Substitutions in an antibody Fv directed at a DUF2288 domain

The antibody covered a patch of helices, strands and loops on a DUF2288 domain-containing protein from Gammaproteobacteria, a surface where hydrophobic side chains lay among polar and charged ones. Every structure and binding effect described here was computed, not measured.

Target: MNEATERDPQIIRQKLNHDTAKIAWSALHEHQQQQSVITVSVDLDLIDVACEFTLDNHEQVKAWLEHAKIEKVSDDQAQAWLAVERELWAVVVAPWILVQEPKPGMN

Starting Fv: VH: QVQLQQPGADLVRPGVSVKLSCKASGYLTDLDFINWVKQRPGQGLEWIGMIDMDGSDARLSQKFKDKATLTVDKSSSTAYMQLSSPTSEDSAVYYCARSGGGGDDLDYWGQGTLVTVSA VL: DIVLTQSPASLTVSLGQRATISCRASKSLLLLNTLLLEWYQQKPGQPPKLLIYRASSLASGIPARFSGSGSRTDFTLTINPVEADDVATYYCQQTRSNPLTFGGGTKLEIK

Structure prediction before any mutation:
């Protein structure tokens, strides 16, 4: 086979989408205490963000950080999510866990 | 692309602390870590620890807690590892390697610094 | 600490044959739906080179004759067919929990 198949963004996206799960925040809380959880703005597609991490797109990731479209989950946010027993979409792009609140009206 | 530059060798006298450097060039984000890995001649790989590029998040293997100190000079994009009180057991190649914002692995490696501790 | 046990310690194969290297973890490397196990190739005098990430995904520039598979604690690197350039030592590594740990290595030789 060839190397083009390995780096096909559609194949990477399919794998990441398959690996994405809806999970209770309480199951991720210890990872936030280790600063390993990144929240993704509802303006973005979680799987697209995970793809850009996997493809090592430094410029896009830097831009999202600068505009606060992605950021480490703060202690205040973590406590708020615990209080309401929030469920989040999550996908692993180690060492990070990317999470996103479900979009409004799509519960 | 990311490149990690390390000096090729450093000859160290026992007990005299040494500070190894790893200069990063290319695009790094605040989510990147520089990892340090030890390899004695003819031996396997051993993770020492990692530090993010603003120096606020340093994580060390317990084995190296009293041996290694990780720091970063943010303005020069250079990570450092200081070995305290070197002995012959610290003679090894020390690699730096990137993890974090571009993947979940050690995808870019420096060429390693050979540290030789001799009397 | 998660211990990774590689087998065999050394392996001799003929050109064009299949090489299989095992890595067993002392604890599950599954986080959510992702297996956090990597494979590296190291040639003498060189740094390790990433081959496989997330147990089965090929790293950039790695030919498809390298493949990885596994579940939870049992992982396999397969090289098929083996070529002369594959003479190296192979390491597995877990990123499931700190401290990051490596297997003891498997030296591949061509007869």
């Amino acid at each position: 086979m060839n190397e083009a198949t390995e780096r096909d963004p559609q194949i990477i996206r399919q794998k990441l989408n398959h690996d994405t799960a809806k999970i209770a925040w309480s199951a991720l809380h210890e990872h936030q205490q280790q600063q390993s959880v990144i929240t993704v703005s509802v303006d973005l597609d979680l799987i697209d963000v995970a793809c850009e991490f996997t493809l090592d797109n430094h410029e896009q990731v830097k831009a999202w950080l600068e505009h606060a479209k992605i950021e480490k989950v703060s202690d205040d946010q973590a406590q708020a999510w615990l209080a309401v027993e929030r469920e989040l979409w999550a996908v692993v792009v180690a060492p990070w866990i990317l999470v996103q609140e479900p979009k409004p009206g799509m519960n | 692309q990311v490149q990690l530059q390390q000096p090729g060798a450093d000859l160290v006298r026992p007990g005299v602390s040494v500070k190894l450097s790893c200069k990063a060039s290319g695009y790094l984000t605040d989510l990147d870590f520089i990892n340090w890995v030890k390899q004695r001649p003819g031996q396997g790989l051993e993770w020492i620890g990692m530090i993010d590029m603003d120096g606020s998040d340093a994580r060390l293997s317990q084995k190296f807690k009293d041996k290694a100190t990780l720091t970063v000079d943010k303005s020069s994009s250079t990570a450092y590892m200081q070995l305290s009180s070197p002995t012959s057991e610290d003679s090894a190649v020390y690699y730096c390697a990137r993890s974090g914002g571009g993947g979940d692995d050690l995808d870019y490696w420096g060429q390693g610094t050979l540290v030789t501790v001799s009397a | 600490d998660i211990v990774l046990t590689q087998s065999p310690a050394s392996l001799t194969v003929s050109l064009g044959q299949r090489a299989t290297i095992s890595c067993r973890a002392s604890k599950s490397l599954l986080l959510l739906n992702t297996l956090l196990l990597e494979w590296y190739q190291q040639k003498p005098g060189q740094p390790p080179k990433l081959l496989i990430y997330r147990a089965s995904s090929l790293a950039s520039g790695i030919p498809a004759r390298f493949s990885g598979s596994g579940s939870r604690t049992d992982f396999t690197l397969t090289i098929n067919p083996v070529e002369a350039d594959d003479v190296a030592t192979y390491y597995c590594q877990q990123t499931r929990s700190n401290p990051l740990t490596f297997g003891g290595g498997t030296k591949l030789e061509i007869k």

Binder residues are marked HC (heavy chain) or LC (light chain) and numbered sequentially along each chain; unmarked residues belong to the target. Each mutant was compared with the parent sequence, the best design at that point.

The paired substitutions LC Arg54Met and LC Ser60Pro were predicted to be unfavorable for binding. LC Arg54, in CDR-L2, had hydrogen-bonded to Thr54 and rested against Val93, whereas methionine, a poor hydrogen-bonding partner, only grazed Lys15 and Val92. The proline settled against Arg7, but LC Tyr53 left Thr54 and LC Leu36 left Val92, losses that probably outweighed the gain.

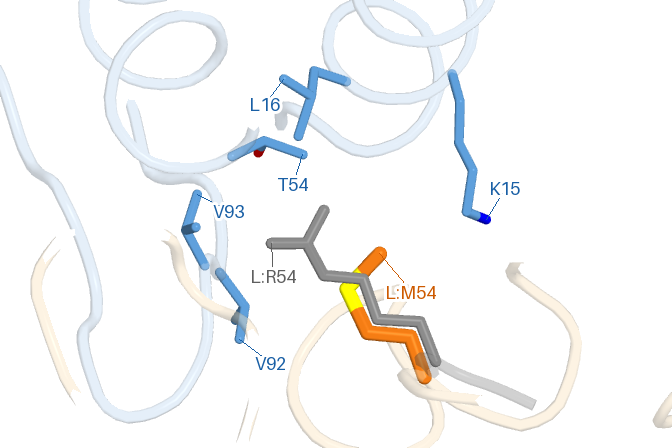
LC Arg54Met near Thr54, Val92 and Val93, with the old side chain gray, the new one orange and target residues blue. The close-ups each come from a single predicted structure, whose polar contacts are dashed; some don't hold up in repeat predictions, and the text doesn't count them.

In the model, HC Gly102Pro with HC Gly103Ile appeared to leave the binder far worse at binding the target. These CDR-H3 glycines had lain lightly against Phe53 and its surroundings, and the mutant could not be placed reliably. The loop may have needed glycine's small size or backbone freedom.

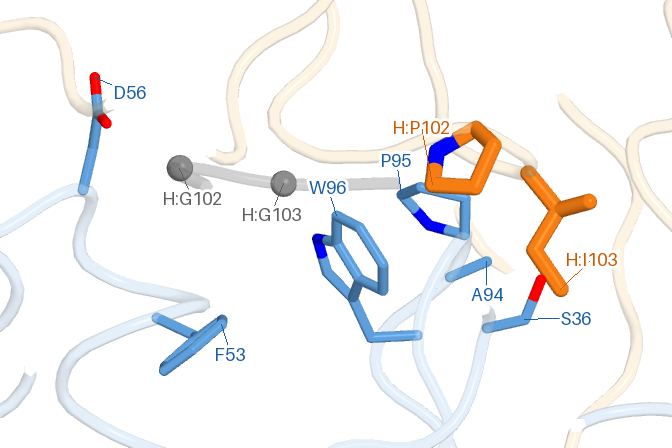
HC Gly102Pro and HC Gly103Ile, laid onto the parent's pose, near Phe53, Ala94 and Pro95.

With HC Asp57Trp installed, the mutant was predicted to be a greatly inferior binder. The CDR-H2 aspartate had only brushed Gln35 and Lys72; tryptophan lay against Gln34 and Gln35 and bonded to the Gln34 backbone. HC Asp52 gained a salt bridge to Lys72, but HC Arg59 lost its own bond to Gln34, and light-chain packing on His31 and Val93 disappeared. The bulky ring may have displaced its neighbors.

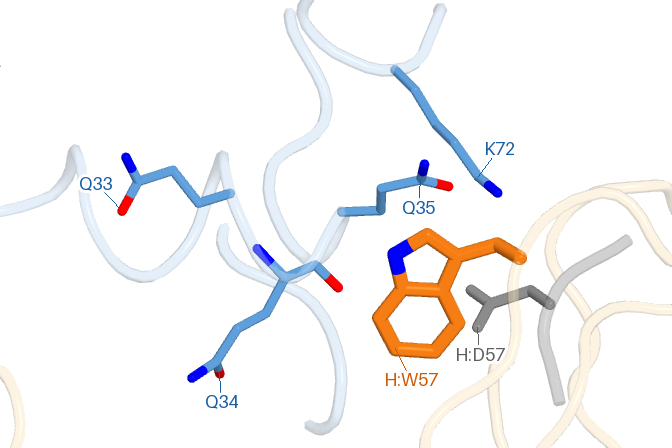
HC Asp57Trp beside Gln34, Gln35 and Lys72.

Next came HC Asp52Gln, which raised the predicted affinity. The CDR-H2 aspartate had made no lasting contact, whereas glutamine hydrogen-bonded to Lys72, probably because its longer side chain reached more easily. This mutant became the parent sequence.

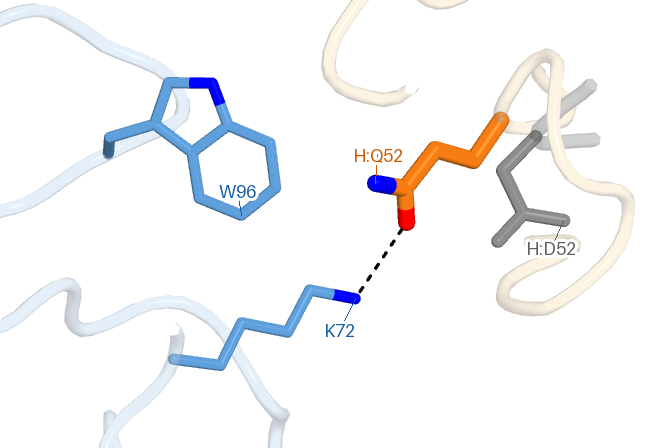
HC Asp52Gln with Lys72 and Trp96.

HC Leu31Ile together with LC Arg54Asn was computed to be unfavorable for binding. In CDR-H1, isoleucine kept leucine's hydrophobic contacts with Ile38, Phe53, Leu65 and Trp96 and added Val61, while HC Gly102 gained a backbone bond to Phe53. The short asparagine, however, lost the hydrogen bond to Thr54, and LC Tyr53 again withdrew. The light-chain change seemed the likelier cause, though it was not isolated.

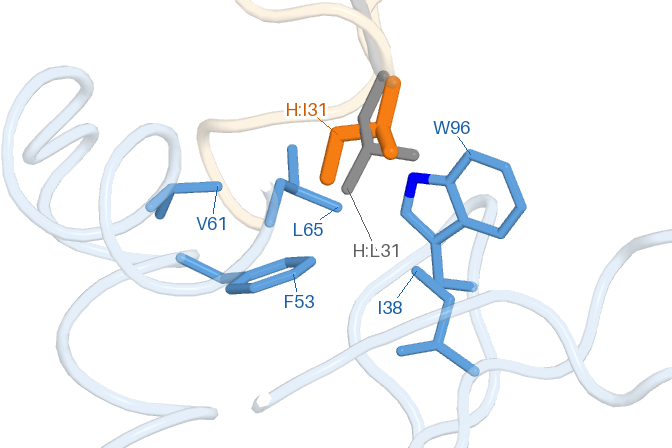
HC Leu31Ile among Ile38, Phe53, Val61, Leu65 and Trp96.

On its own, HC Gly102Pro appeared to leave the modelled binder much worse at binding. Glycine had skimmed Phe53 and Thr54, and with proline no dependable complex emerged. This substitution alone was therefore enough to disrupt the model, perhaps because proline restricts the backbone and has no amide hydrogen to donate.

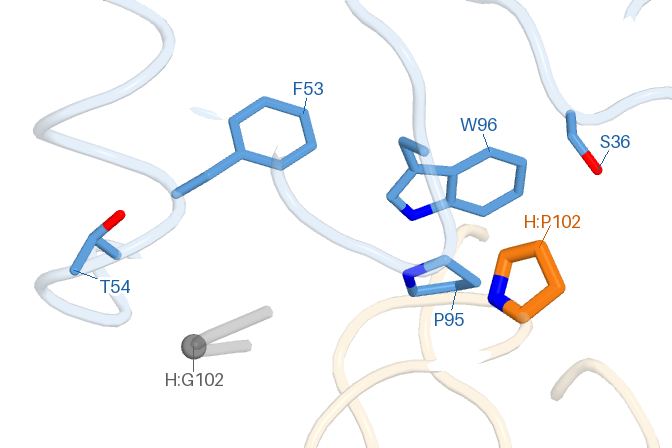
HC Gly102Pro, superimposed on the parent's pose, near Phe53, Thr54 and Trp96.

With HC Asp107Pro and LC Ser57Thr installed, the mutant was expected to be an inferior binder. Proline removed a CDR-H3 negative charge near Asp56 and just reached Arg7, while threonine, like serine, only grazed Lys15. CDR-H1 even gained contacts with Glu59 and Lys62. The contacts did not explain the decline, although proline may have strained the loop.

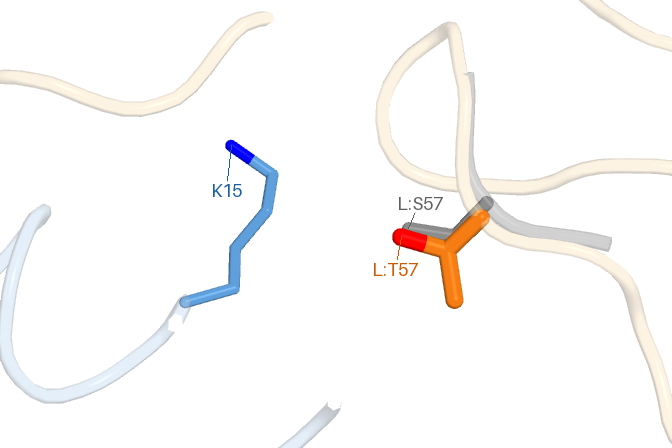
LC Ser57Thr beside Lys15.

HC Asp107Ser was then combined with LC Leu32Ile, and the predicted affinity rose. Serine made no steady contact but removed the same charge near Asp56, which now bonded to the HC Gly101 backbone, although HC Asp32 drew close to it. In CDR-L1, isoleucine kept Val92 but gave up Ile23 and Ala90, and its neighbors lost contacts with His31 and Asp19. Relief of repulsion without proline's rigidity was a plausible reason, but neither change was tested alone. Both entered the parent sequence.

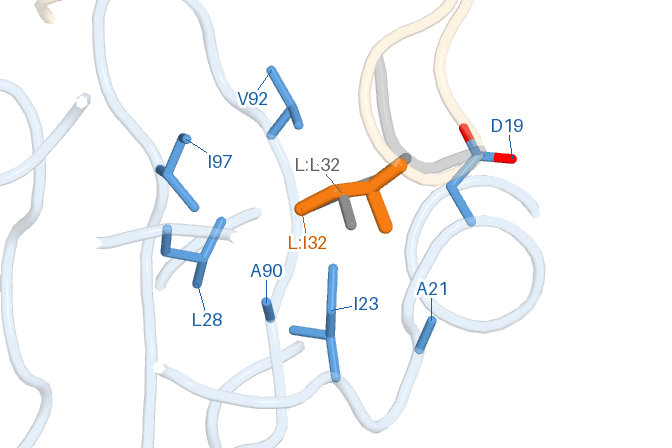
LC Leu32Ile near Ile23, Ala90 and Val92.

HC Asp57Ser with HC Asp104Glu was predicted to be roughly neutral for binding. Serine stayed as peripheral as the aspartate it replaced. In CDR-H3, the longer glutamate formed a salt bridge with Arg7 but surrendered the backbone bond to Ala94 and the packing on Ala94 and Pro95. Gains and losses apparently balanced, and the parent was retained.

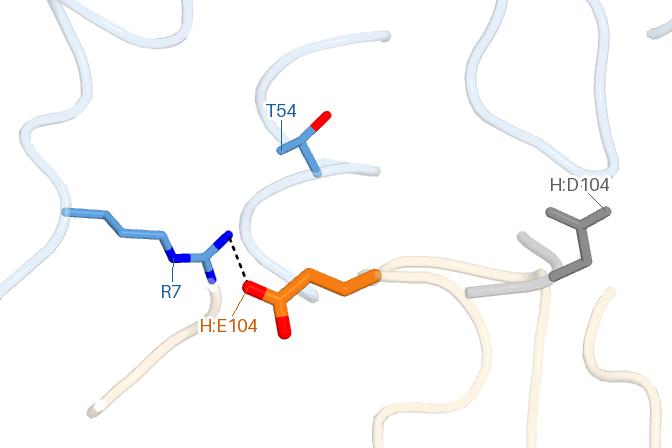
HC Asp104Glu near Arg7 and Thr54, with the parent laid onto the mutant's pose.

In the model, HC Asp104Asn with LC Leu58Asp left the binder no better or worse at binding. Asparagine preserved the backbone bond and packing at Ala94, though not at Pro95, suggesting that the charge was dispensable. The CDR-L2 aspartate loosened leucine's contact with Thr5, and HC Gly102 lost a backbone bond to Trp96, with little apparent cost.

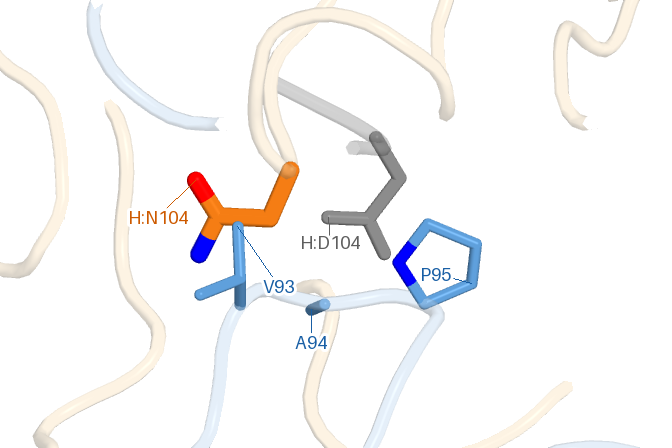
HC Asp104Asn beside Val93, Ala94 and Pro95.

With HC Leu31Ile and HC Gly102Lys installed, the mutant was predicted to be an inferior binder. This time isoleucine lost Ile38. Lysine lay against Asp56 and made a backbone bond with Phe53, but brought its positive charge near Arg7, and the backbone bonds from this loop to Trp96 and Asp56 vanished. Either substitution could have been responsible, and new polar contacts in CDR-H2 did not compensate.

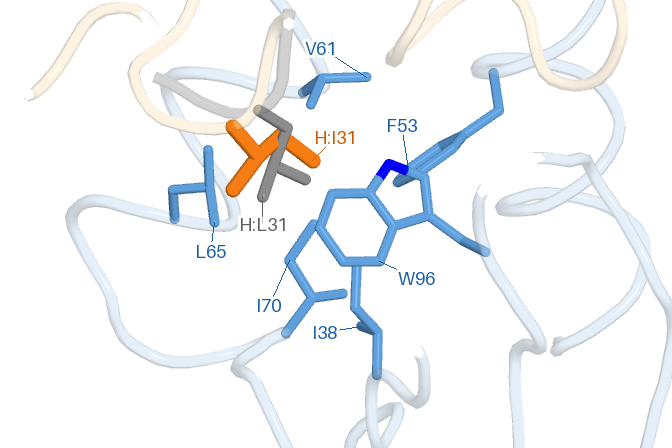
HC Leu31Ile with Ile38, Phe53, Leu65 and Trp96.

HC Tyr27Thr and HC Asp30His came next, and together they neither raised nor lowered the computed affinity appreciably. Tyrosine had spanned His58, Glu59 and Lys62, with a backbone bond to His58; the smaller threonine kept only the packing on His58. Histidine reached Leu65 where aspartate had made no stable contact, perhaps offsetting that loss within CDR-H1.

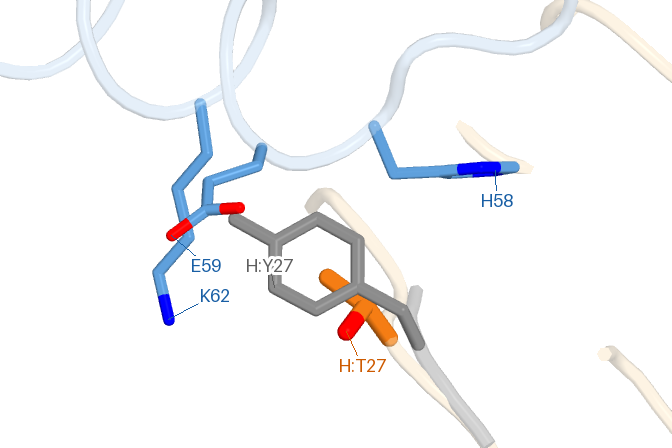
HC Tyr27Thr beside His58, Glu59 and Lys62.

HC Asp57Asn with LC Asn98Asp was predicted to be favorable for binding. Where aspartate had merely brushed the target, asparagine bonded to the Gln34 backbone and packed against Gln35, as tryptophan had done but with far less bulk. Its amide can donate a hydrogen bond, which a carboxylate cannot. The new CDR-L3 aspartate only grazed Gln34. Elsewhere, HC Gly102 exchanged its backbone partner Trp96 for Phe53, HC Leu31 bonded to Trp96, and LC Leu31 regained His31. The gain belonged to the pair, and both were carried forward.

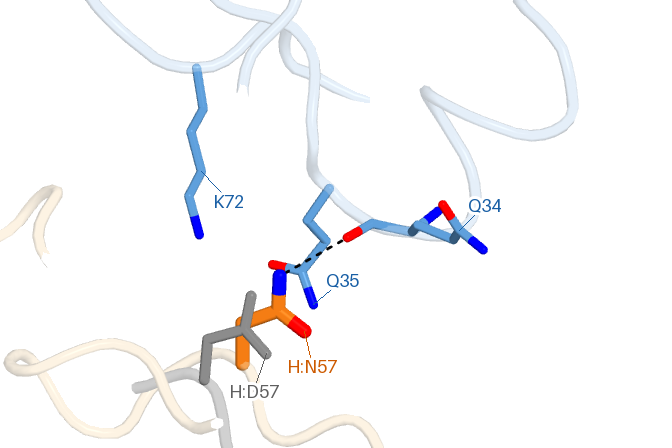
HC Asp57Asn with Gln34, Gln35 and Lys72.

HC Gly101Ala appeared to leave the modelled binder about as good at binding as its parent. Glycine had made only glancing contacts, while the added methyl group nestled against Phe53 and Val61. There seemed to be room for a small side chain but no clear benefit, and glycine was kept.

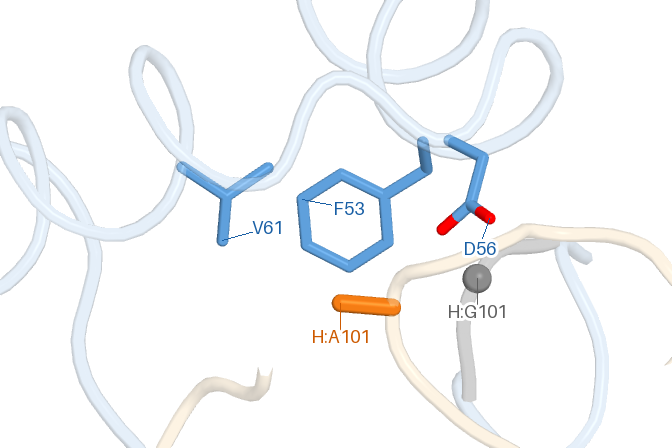
HC Gly101Ala near Phe53, Asp56 and Val61.

With HC Gly101Tyr and HC Gly102Ile installed, the mutant was expected to be an inferior binder. Tyrosine spread over Phe53, Asp56, His58 and Val61, while HC Thr29 lost Val61. Isoleucine gave up glycine's backbone bond to Phe53 and set a nonpolar group against charged Asp56. The added bulk probably crowded a closely fitting loop.

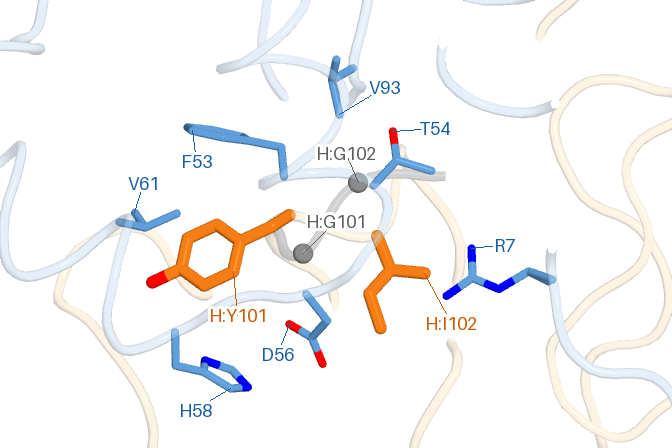
HC Gly101Tyr and HC Gly102Ile near Phe53, Asp56, His58 and Val61.

HC Tyr108Phe was paired with LC Tyr53Leu, and the predicted affinity fell. Phenylalanine grazed Asp56 just as tyrosine had. Leucine lost the packing that the framework tyrosine had provided at Thr54, and the hydrogen bond from LC Arg54 went too, making this the more probable cause.

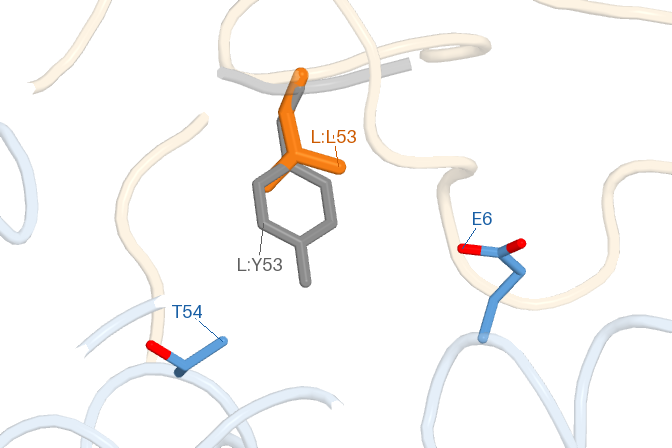
LC Tyr53Leu near Glu6 and Thr54.

LC Thr34Ile was computed to be strongly unfavorable for binding. Isoleucine kept the CDR-L1 threonine's contact with Val92 but also pressed against Asp19, a poor partner for a hydrocarbon side chain. HC Met50 gained Pro95, while LC Tyr53 and LC Arg54 both left Thr54, the arginine turning to the Val92 backbone. The slightly larger residue may have shifted the light chain.

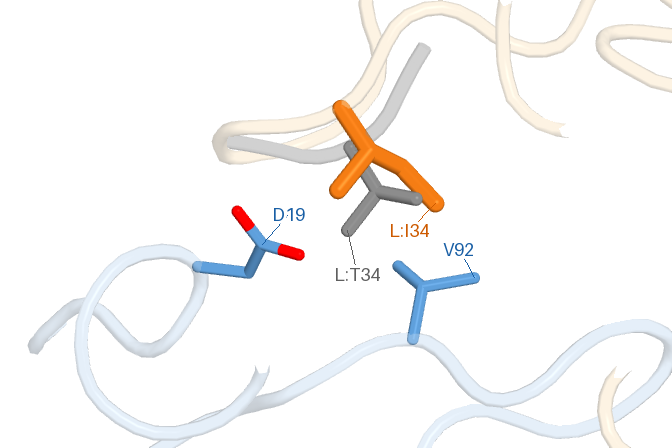
LC Thr34Ile beside Asp19 and Val92.

The best design carried HC Asp52Gln, HC Asp57Asn, HC Asp107Ser, LC Leu32Ile and LC Asn98Asp. It was predicted to bind far better than the starting Fv, and its interface was modelled with confidence.

Final Fv: VH: QVQLQQPGADLVRPGVSVKLSCKASGYLTDLDFINWVKQRPGQGLEWIGMIQMDGSNARLSQKFKDKATLTVDKSSSTAYMQLSSPTSEDSAVYYCARSGGGGDDLSYWGQGTLVTVSA VL: DIVLTQSPASLTVSLGQRATISCRASKSLLLINTLLLEWYQQKPGQPPKLLIYRASSLASGIPARFSGSGSRTDFTLTINPVEADDVATYYCQQTRSDPLTFGGGTKLEIK

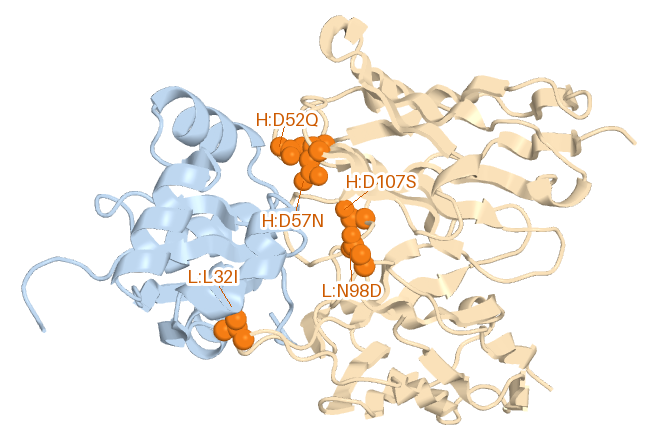
The final complex, with the target pale blue, the binder pale orange and the side chains that differ from the start shown as orange spheres.

The predictions favored a binder that covered both hydrophobic patches with aliphatic side chains: HC Leu31 against Ile38, Phe53, Leu65 and Trp96, and LC Leu31 and LC Ile32 around Val92. At Thr54 they favored the aromatic ring of LC Tyr53 and the long hydrogen-bond donor LC Arg54, since every mutant that lost either contact fared worse. Neutral amides suited the polar rim, with HC Gln52 reaching Lys72 and HC Asn57 the Gln34 backbone. Near Asp56, the favored design kept the salt bridge from HC Arg98 and had an uncharged HC Ser107. The CDR-H3 tip did best when small, with glycine or alanine at HC 101 and glycine at HC 102. The clearest things to avoid in these models were proline at HC 102, tryptophan at HC 57 and isoleucine at LC 34, even where added bulk made new contacts.